Designing an antibody Fv against a DUF4911 protein

The target is a DUF4911 domain-containing protein from the Terrabacteria group.

Target sequence: MTTILGIKLFERVTTAADFQKILSEYGCFIKTRIGLHSVSDGICAPNGIVLIEFIGNDETLAEFEKALNSLGKIEIQKMTFK

Starting Fv, numbered sequentially along each chain: VH: QVQLQESGPGLVKPSETLSLTCTVSGGSVSDIDYAWGWIRQPPGKGLEWIGSIRALGKTLYNPSLKSRVTISVDTSKNQFSLKMNSMTAADTAVYYCARIDQYIDEETGENSGPYFAYWGQGTLVTVSS VL: QSALTQPPSVSGAPGQRVAISCTGSSASDDFRFAVHWYQQLPRTAPKLLIYGNDKRPSGVPDRFSGSQSGTSASLVITGLQPEDEADYFCQSFDPNKPRSVFGTGTKVTVL

Folding the sequences together gives this model.
Amino acid sequence: MTTILGIKLFERVTTAADFQKILSEYGCFIKTRIGLHSVSDGICAPNGIVLIEFIGNDETLAEFEKALNSLGKIEIQKMTFK
Amino acid sequence: QVQLQESGPGLVKPSETLSLTCTVSGGSVSDIDYAWGWIRQPPGKGLEWIGSIRALGKTLYNPSLKSRVTISVDTSKNQFSLKMNSMTAADTAVYYCARIDQYIDEETGENSGPYFAYWGQGTLVTVSS
Amino acid sequence: QSALTQPPSVSGAPGQRVAISCTGSSASDDFRFAVHWYQQLPRTAPKLLIYGNDKRPSGVPDRFSGSQSGTSASLVITGLQPEDEADYFCQSFDPNKPRSVFGTGTKVTVL
Repeated sequence: MTTILGIKLFERVTTAADFQKILSEYGCFIKTRIGLHSVSDGICAPNGIVLIEFIGNDETLAEFEKALNSLGKIEIQKMTFK
Repeated sequence: QVQLQESGPGLVKPSETLSLTCTVSGGSVSDIDYAWGWIRQPPGKGLEWIGSIRALGKTLYNPSLKSRVTISVDTSKNQFSLKMNSMTAADTAVYYCARIDQYIDEETGENSGPYFAYWGQGTLVTVSS
Repeated sequence: QSALTQPPSVSGAPGQRVAISCTGSSASDDFRFAVHWYQQLPRTAPKLLIYGNDKRPSGVPDRFSGSQSGTSASLVITGLQPEDEADYFCQSFDPNKPRSVFGTGTKVTVL
């Protein structure tokens, strides 16, 4: 089972460091990470989107989403493929 | 260059708790780019991963050992530690600490997965009465 | 199966080529992450030899090469030398358990 997360950060309500800390903590469960329409710093652009191919189990995915949602103004969209 | 050194007792009595510390120099246990892990090797046998910890405290444990293992980090001393309860003769092994790296391929976005980039010299722990 | 499968031993004369296979414990699953390789000289700690399937850290000679395809990975040593006599372990990560998994180990003997 593969889950794709699209993650959009609205304005700079959190620092790039806080987002990166969460990605680093869950790095063993992230198979692919791609920034879309990124400038040189990519992940923290006001209108940038990060795509995550997540390969952890459902419990780990729920933990990851909870950590991301704690960042404030963020949008997460998921696609799950079997 | 990063260097890792294991410390702790070489002899543990059965049923007691093993406590080992890994001291890191030339790098920081607070660096979010890395995880820090413990691996053991019974004499004449293969390598068994015990667990790992990342800078903000997320731990992963080998499911076969999870019930009796705790890994922690002490940022003030630049150390991370292993505690393993209920030791038996089967736990006699050389214990290694290691830095765990991974990278994202810039062209594909693919993650290498974790690997053990630097290892301590190892410390033999014998479980005997 | 809790370990990646490797042959117990391989041998070769100086200058020859040896190959070490590494296969997953699940026959139906590809490796989810890259395969990494470690060399362990007698009475020493393991040392990273190959990472990311095929990359050599600084200081590792180019006679060591790695590859991965499907459910199998391979370490190849060309121009075999006496100092290559050691134990070799593969390793990958299983995100479903989760755990890092080492291979069973291969002793390389130089004849």

Every structure here is predicted, and the binding verdicts are computed from those models rather than measured.

Design 1. Heavy-chain Asn111, in CDR-H3, rests against target Lys31, pairs with it backbone to backbone, and hydrogen-bonds to the backbone of target Gly27 and Ile30. Is N111W affinity-enhancing, affinity-reducing or affinity-neutral? Result: Predicted to be strongly affinity-reducing. The complex can no longer be modelled with confidence. An indole is probably too bulky for a spot so close to the target's backbone. The starting design remains the current lead.

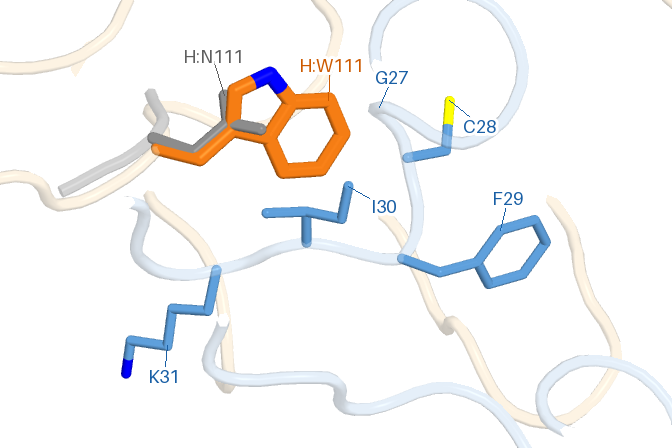
Heavy-chain N111W near target Gly27, Ile30 and Lys31, with the old side chain gray, the new one orange and target residues blue. The close-ups each come from a single predicted structure, whose polar contacts are dashed; the description keeps to bonds found in a majority of the models.

Design 2. Heavy-chain N111S puts a short hydroxyl side chain in place of the same asparagine, beside target Gly27, Ile30 and Lys31. What is the expected binding outcome? Result: Probably improved binding, and this becomes the current lead. Serine keeps the contacts with Lys31 but drops the other two hydrogen bonds, while heavy-chain Gln102 gains one to the Gly27 backbone. A smaller residue may let the loop settle more comfortably.

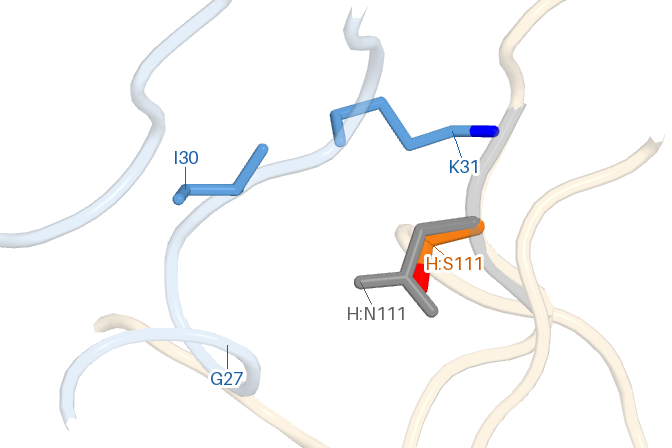
Heavy-chain N111S with target Gly27, Ile30 and Lys31.

Design 3. Light-chain Pro95, in CDR-L3, lies against target Ile55. True or false: would P95R cost the binder some binding? Result: True, a loss is predicted, so the current lead stands. Arginine still touches Ile55 and backbone hydrogen bonds appear elsewhere, but light-chain Phe33 loses contact with target Cys28. A long, charged side chain may sit poorly on this hydrophobic patch.

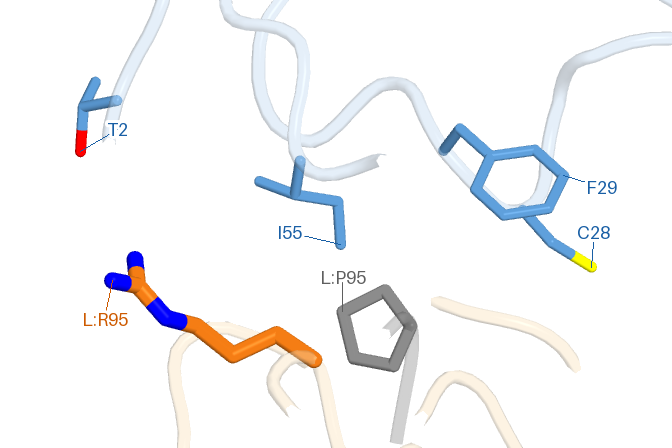
Light-chain P95R with target Cys28, Phe29 and Ile55.

Design 4. Heavy-chain Arg54, in CDR-H2, contacts target Ser24 and Glu25 and hydrogen-bonds to the Ser24 backbone. Light-chain Phe33, in CDR-L1, meets target Cys28, Ile30, Lys31 and Ile55. Can you order heavy-chain R54F with light-chain F33T without worrying about losing binding? Result: Yes, binding is predicted to improve, and both changes enter the current lead. Phe54 lies across Glu25 and Cys28, while Thr33 only grazes Ile55. Light-chain Phe93 reaches target Phe29, and heavy-chain Gly57 and light-chain Asn96 gain backbone hydrogen bonds. Heavy-chain Leu60 leaves Cys28, and heavy-chain Glu110 loses its salt bridge to Lys31. Aromatic cover for Cys28 from a new direction may help, but neither change can be credited alone.

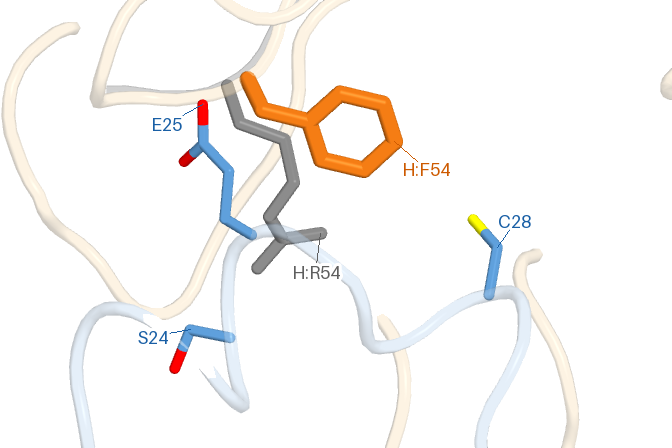
Heavy-chain R54F with target Ser24, Glu25 and Cys28.

Design 5. Heavy-chain Gln102, in CDR-H3, sits against target Gly27 and hydrogen-bonds to its backbone. Would you class Q102W as affinity-enhancing, affinity-reducing or affinity-neutral? Result: Affinity-reducing in the prediction, and the change is dropped. Tryptophan still touches Gly27 without the hydrogen bond, and heavy-chain Gly57 loses its bond to target Glu25. The large, rigid ring may fit awkwardly here.

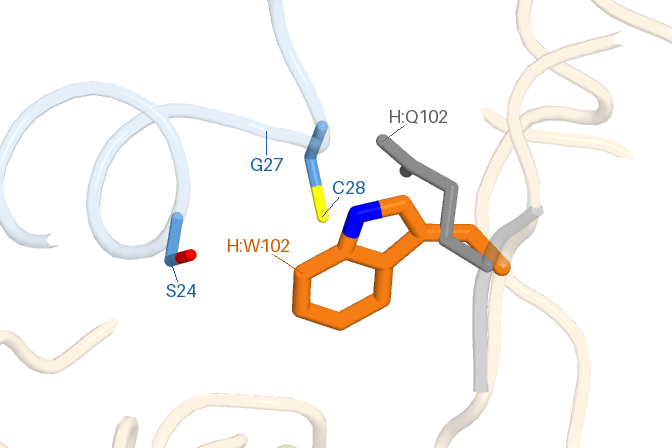
Heavy-chain Q102W with target Ser24, Gly27 and Cys28.

Design 6. Heavy-chain Lys58, in CDR-H2, lies along target Glu25 and Tyr26, bonds to Glu25 through its backbone and forms a salt bridge with target Glu63. What should K58R do to binding? Result: Binding is probably unchanged, and the current lead keeps lysine. Arginine, also long and positive, preserves these contacts. Its extra hydrogen bond to Tyr26 brings no clear benefit.

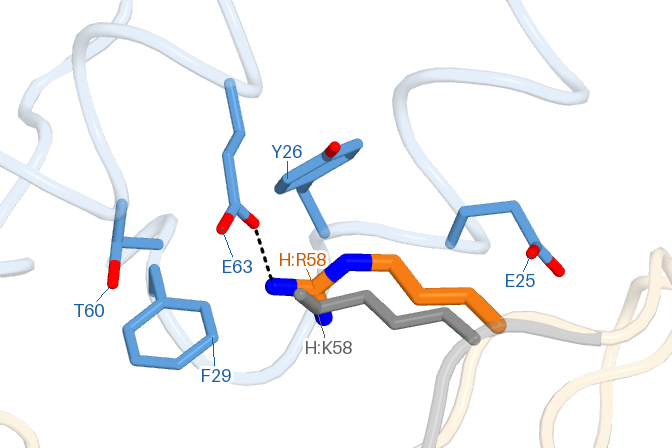
Heavy-chain K58R with target Glu25, Tyr26 and Glu63.

Design 7. Heavy-chain Gln102 bonds to target Gly27, and heavy-chain Ser111 pairs with the backbone of target Lys31. Is it true that Q102K with S111R would cost some binding? Result: True, binding is predicted to fall, and neither change is kept. Lys102 shifts to hydrogen-bond with target Ser24. Arg111 keeps the backbone pairing and touches target Ile30, but comes close to target Arg33. Repulsion between these positive charges is a plausible cause, though either change could be responsible.

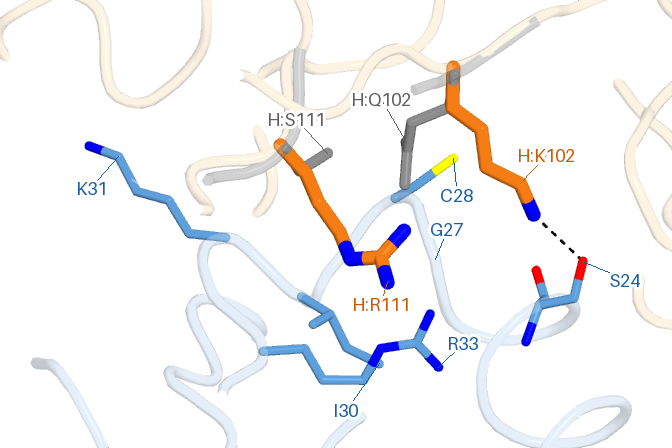
Heavy-chain Q102K and S111R with target Ser24, Gly27, Ile30, Lys31 and Arg33.

Design 8. Light-chain Thr33 just brushes target Ile55. Can you order T33S without fear of losing binding? Result: Yes, predicted binding holds steady, though the current lead keeps threonine. Serine makes no consistent target contact, suggesting that threonine's methyl group contributes little.

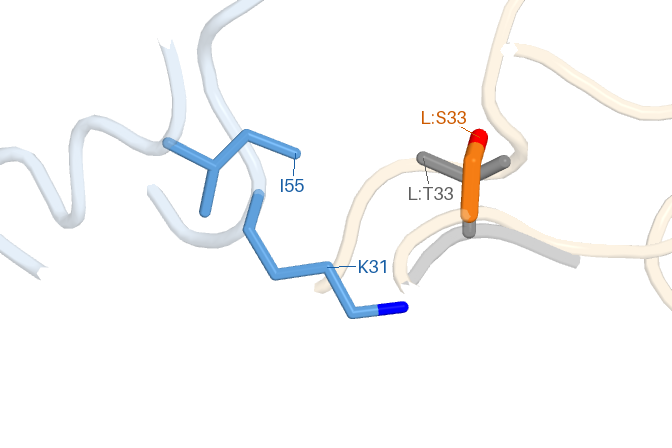
Light-chain T33S with target Lys31 and Ile55.

Design 9. Light-chain Asn96, in CDR-L3, hydrogen-bonds through its backbone to target Asn57. Is N96T affinity-enhancing, affinity-reducing or affinity-neutral? Result: Predicted to be affinity-neutral, and not carried forward. Threonine makes the same bond, presumably because it needs only the binder's main chain.

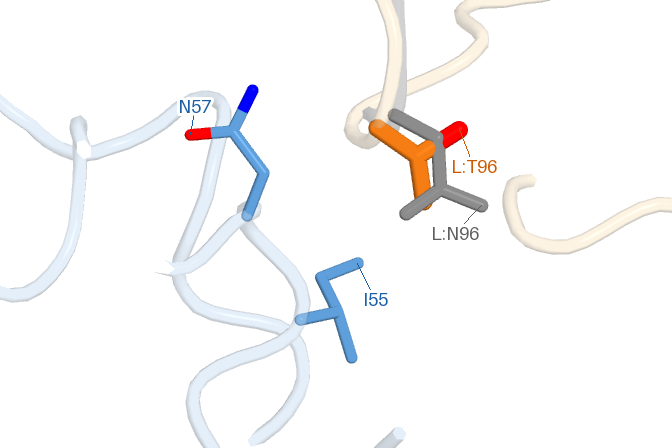
Light-chain N96T with target Ile55 and Asn57.

Design 10. Heavy-chain Glu110, in CDR-H3, now only skims target Lys31 and Thr32. What binding outcome do you expect from E110Q? Result: Probably unchanged binding, so glutamate stays. Glutamine makes equally faint contact. With the salt bridge already gone, the charge seems to have little to do.

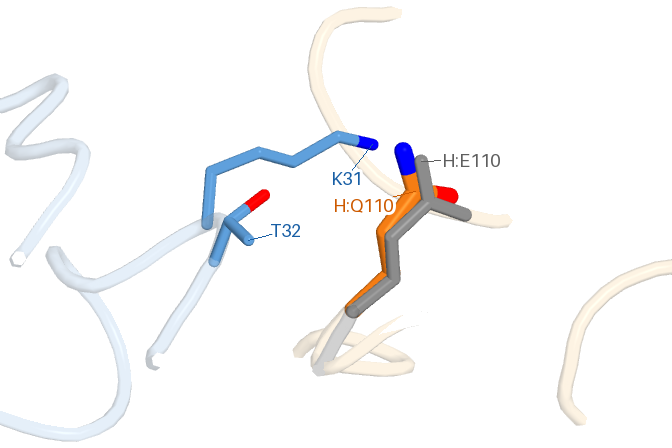
Heavy-chain E110Q with target Lys31 and Thr32.

Design 11. Heavy-chain Leu60, in CDR-H2, rests on target Phe29. True or false: would L60I give up some binding? Result: False; predicted binding is retained, and the current lead is unchanged. Isoleucine, which branches nearer the backbone, hardly reaches Phe29, while heavy-chain Glu110 regains its salt bridge to target Lys31. These shifts may offset each other, or both may be minor.

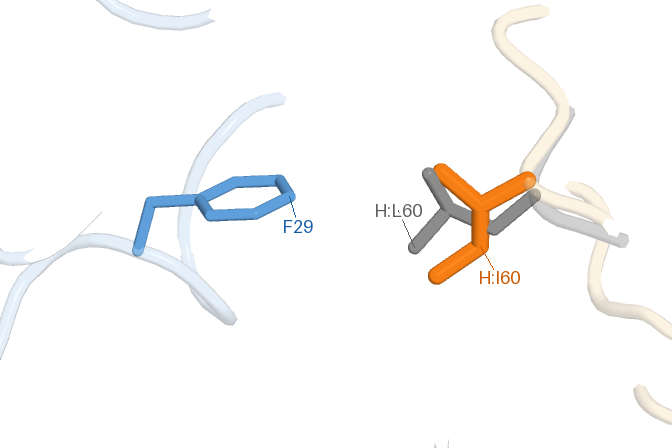
Heavy-chain L60I with target Phe29.

Design 12. Heavy-chain Gln102 still contacts target Gly27 and hydrogen-bonds to its backbone. Can you order Q102L without worrying about losing binding? Result: Yes, modelled binding improves, making this the current lead. Leucine stays against Gly27 without the hydrogen bond. Heavy-chain Ile104 now meets target Arg33, and heavy-chain Ser111 gains another hydrogen bond with target Lys31. Glycine leaves the target's backbone exposed, and a medium-sized nonpolar side chain may cover it better than glutamine or bulky tryptophan.

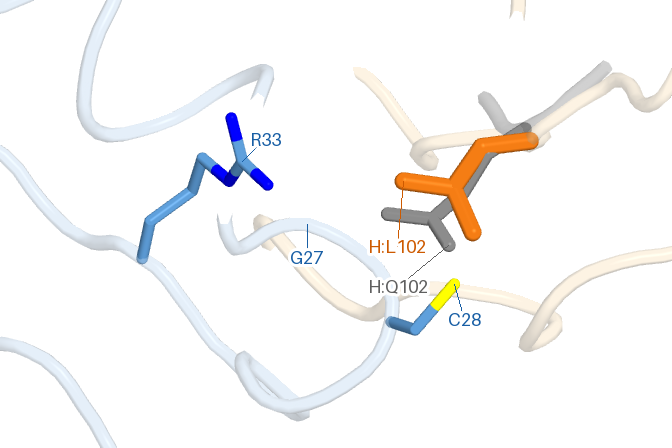
Heavy-chain Q102L with target Gly27, Cys28 and Arg33.

Design 13. Heavy-chain Lys58 contacts target Glu25 and Tyr26 and pairs its charge with target Glu63. Where does K58L fall: affinity-enhancing, affinity-reducing or affinity-neutral? Result: Computed to be affinity-neutral, so lysine stays. Leucine keeps the packing and the backbone bond to Glu25. The salt bridge disappears, as do the contacts of heavy-chain Ile104 with target Arg33 and light-chain Pro95 with target Phe29. Since lysine, arginine and leucine all serve, the charge appears dispensable.

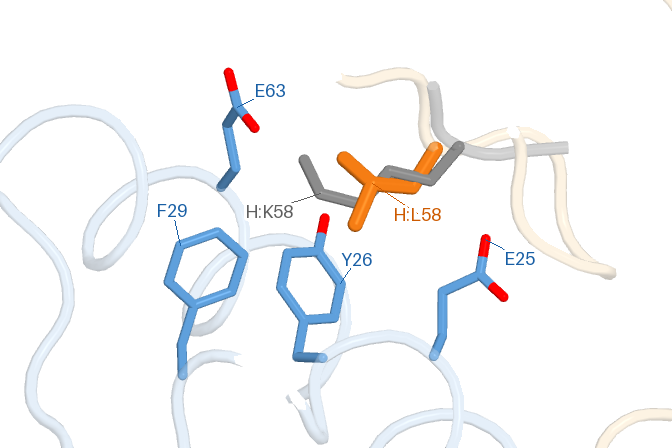
Heavy-chain K58L with target Glu25, Tyr26 and Glu63.

Design 14. Light-chain Pro95 now nestles against both target Phe29 and Ile55. What is the expected effect of P95T? Result: Binding probably stays the same, and proline is kept. Threonine leaves Phe29 but still touches Ile55 and hydrogen-bonds to its backbone. Compact residues seem to suit this spot better than arginine does.

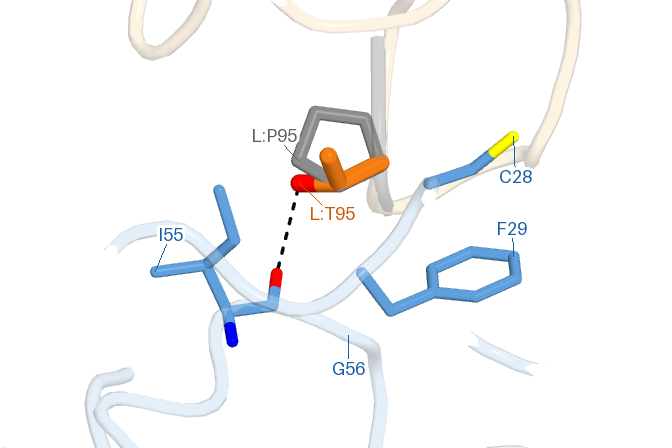
Light-chain P95T with target Phe29 and Ile55.

Design 15. Light-chain Arg32, in CDR-L1, touches target Ile55 and hydrogen-bonds to target Thr2 and the backbone of target Met1. Is it true that R32D would cost some binding? Result: False; binding is predicted to hold, and the current lead stands. Aspartate loses both bonds and only grazes target Lys31 and Ile55, while heavy-chain Ser111 loses its extra bond to Lys31. Bonds to a potentially mobile chain end may be worth little.

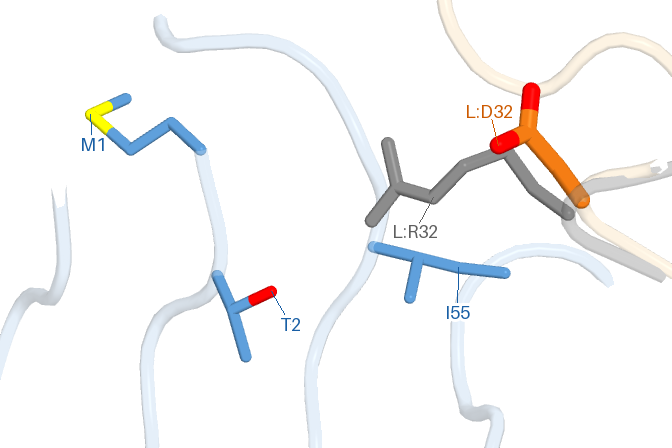
Light-chain R32D with target Met1, Thr2 and Ile55.

Design 12 is the best overall, carrying heavy-chain R54F, Q102L and N111S and light-chain F33T. Its interface is modelled confidently, and its predicted binding is far better than that of the starting Fv.

Final sequence: VH: QVQLQESGPGLVKPSETLSLTCTVSGGSVSDIDYAWGWIRQPPGKGLEWIGSIFALGKTLYNPSLKSRVTISVDTSKNQFSLKMNSMTAADTAVYYCARIDLYIDEETGESSGPYFAYWGQGTLVTVSS VL: QSALTQPPSVSGAPGQRVAISCTGSSASDDFRTAVHWYQQLPRTAPKLLIYGNDKRPSGVPDRFSGSQSGTSASLVITGLQPEDEADYFCQSFDPNKPRSVFGTGTKVTVL

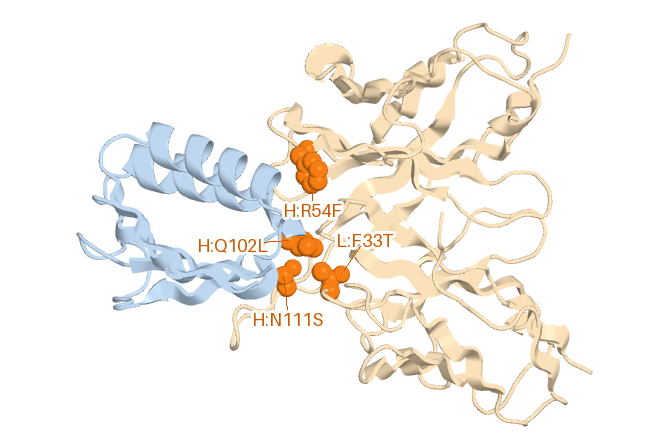
The final complex, with the target pale blue, the binder pale orange and side chains that differ from the start as orange spheres.

The predictions favor a binder that covers the target's helical stretch from Lys21 to Phe29 and pairs with the strand that follows. Heavy-chain residues 55 to 58 offer backbone hydrogen bonds to target Glu25, while heavy-chain Gly109 and Ser111 pair with the backbone of target Arg33 and Lys31. The models prefer small serine at heavy-chain 111 and medium-sized, nonpolar leucine at heavy-chain 102, over target Gly27.

Around target Cys28, Phe29 and Ile55, the favored surface is nonpolar: heavy-chain Phe54 (tested only together with light-chain Thr33), Leu60 and Pro114, and light-chain Phe93, Pro95 and Pro98. Heavy-chain 58, 60 and 110 and light-chain 32, 33 and 96 tolerate the alternatives tried, and no side-chain salt bridge tested looks essential. The predictions argue against tryptophan at heavy-chain 102 or 111, arginine at light-chain 95, and heavy-chain Lys102 combined with Arg111, which brings positive charge close to target Arg33.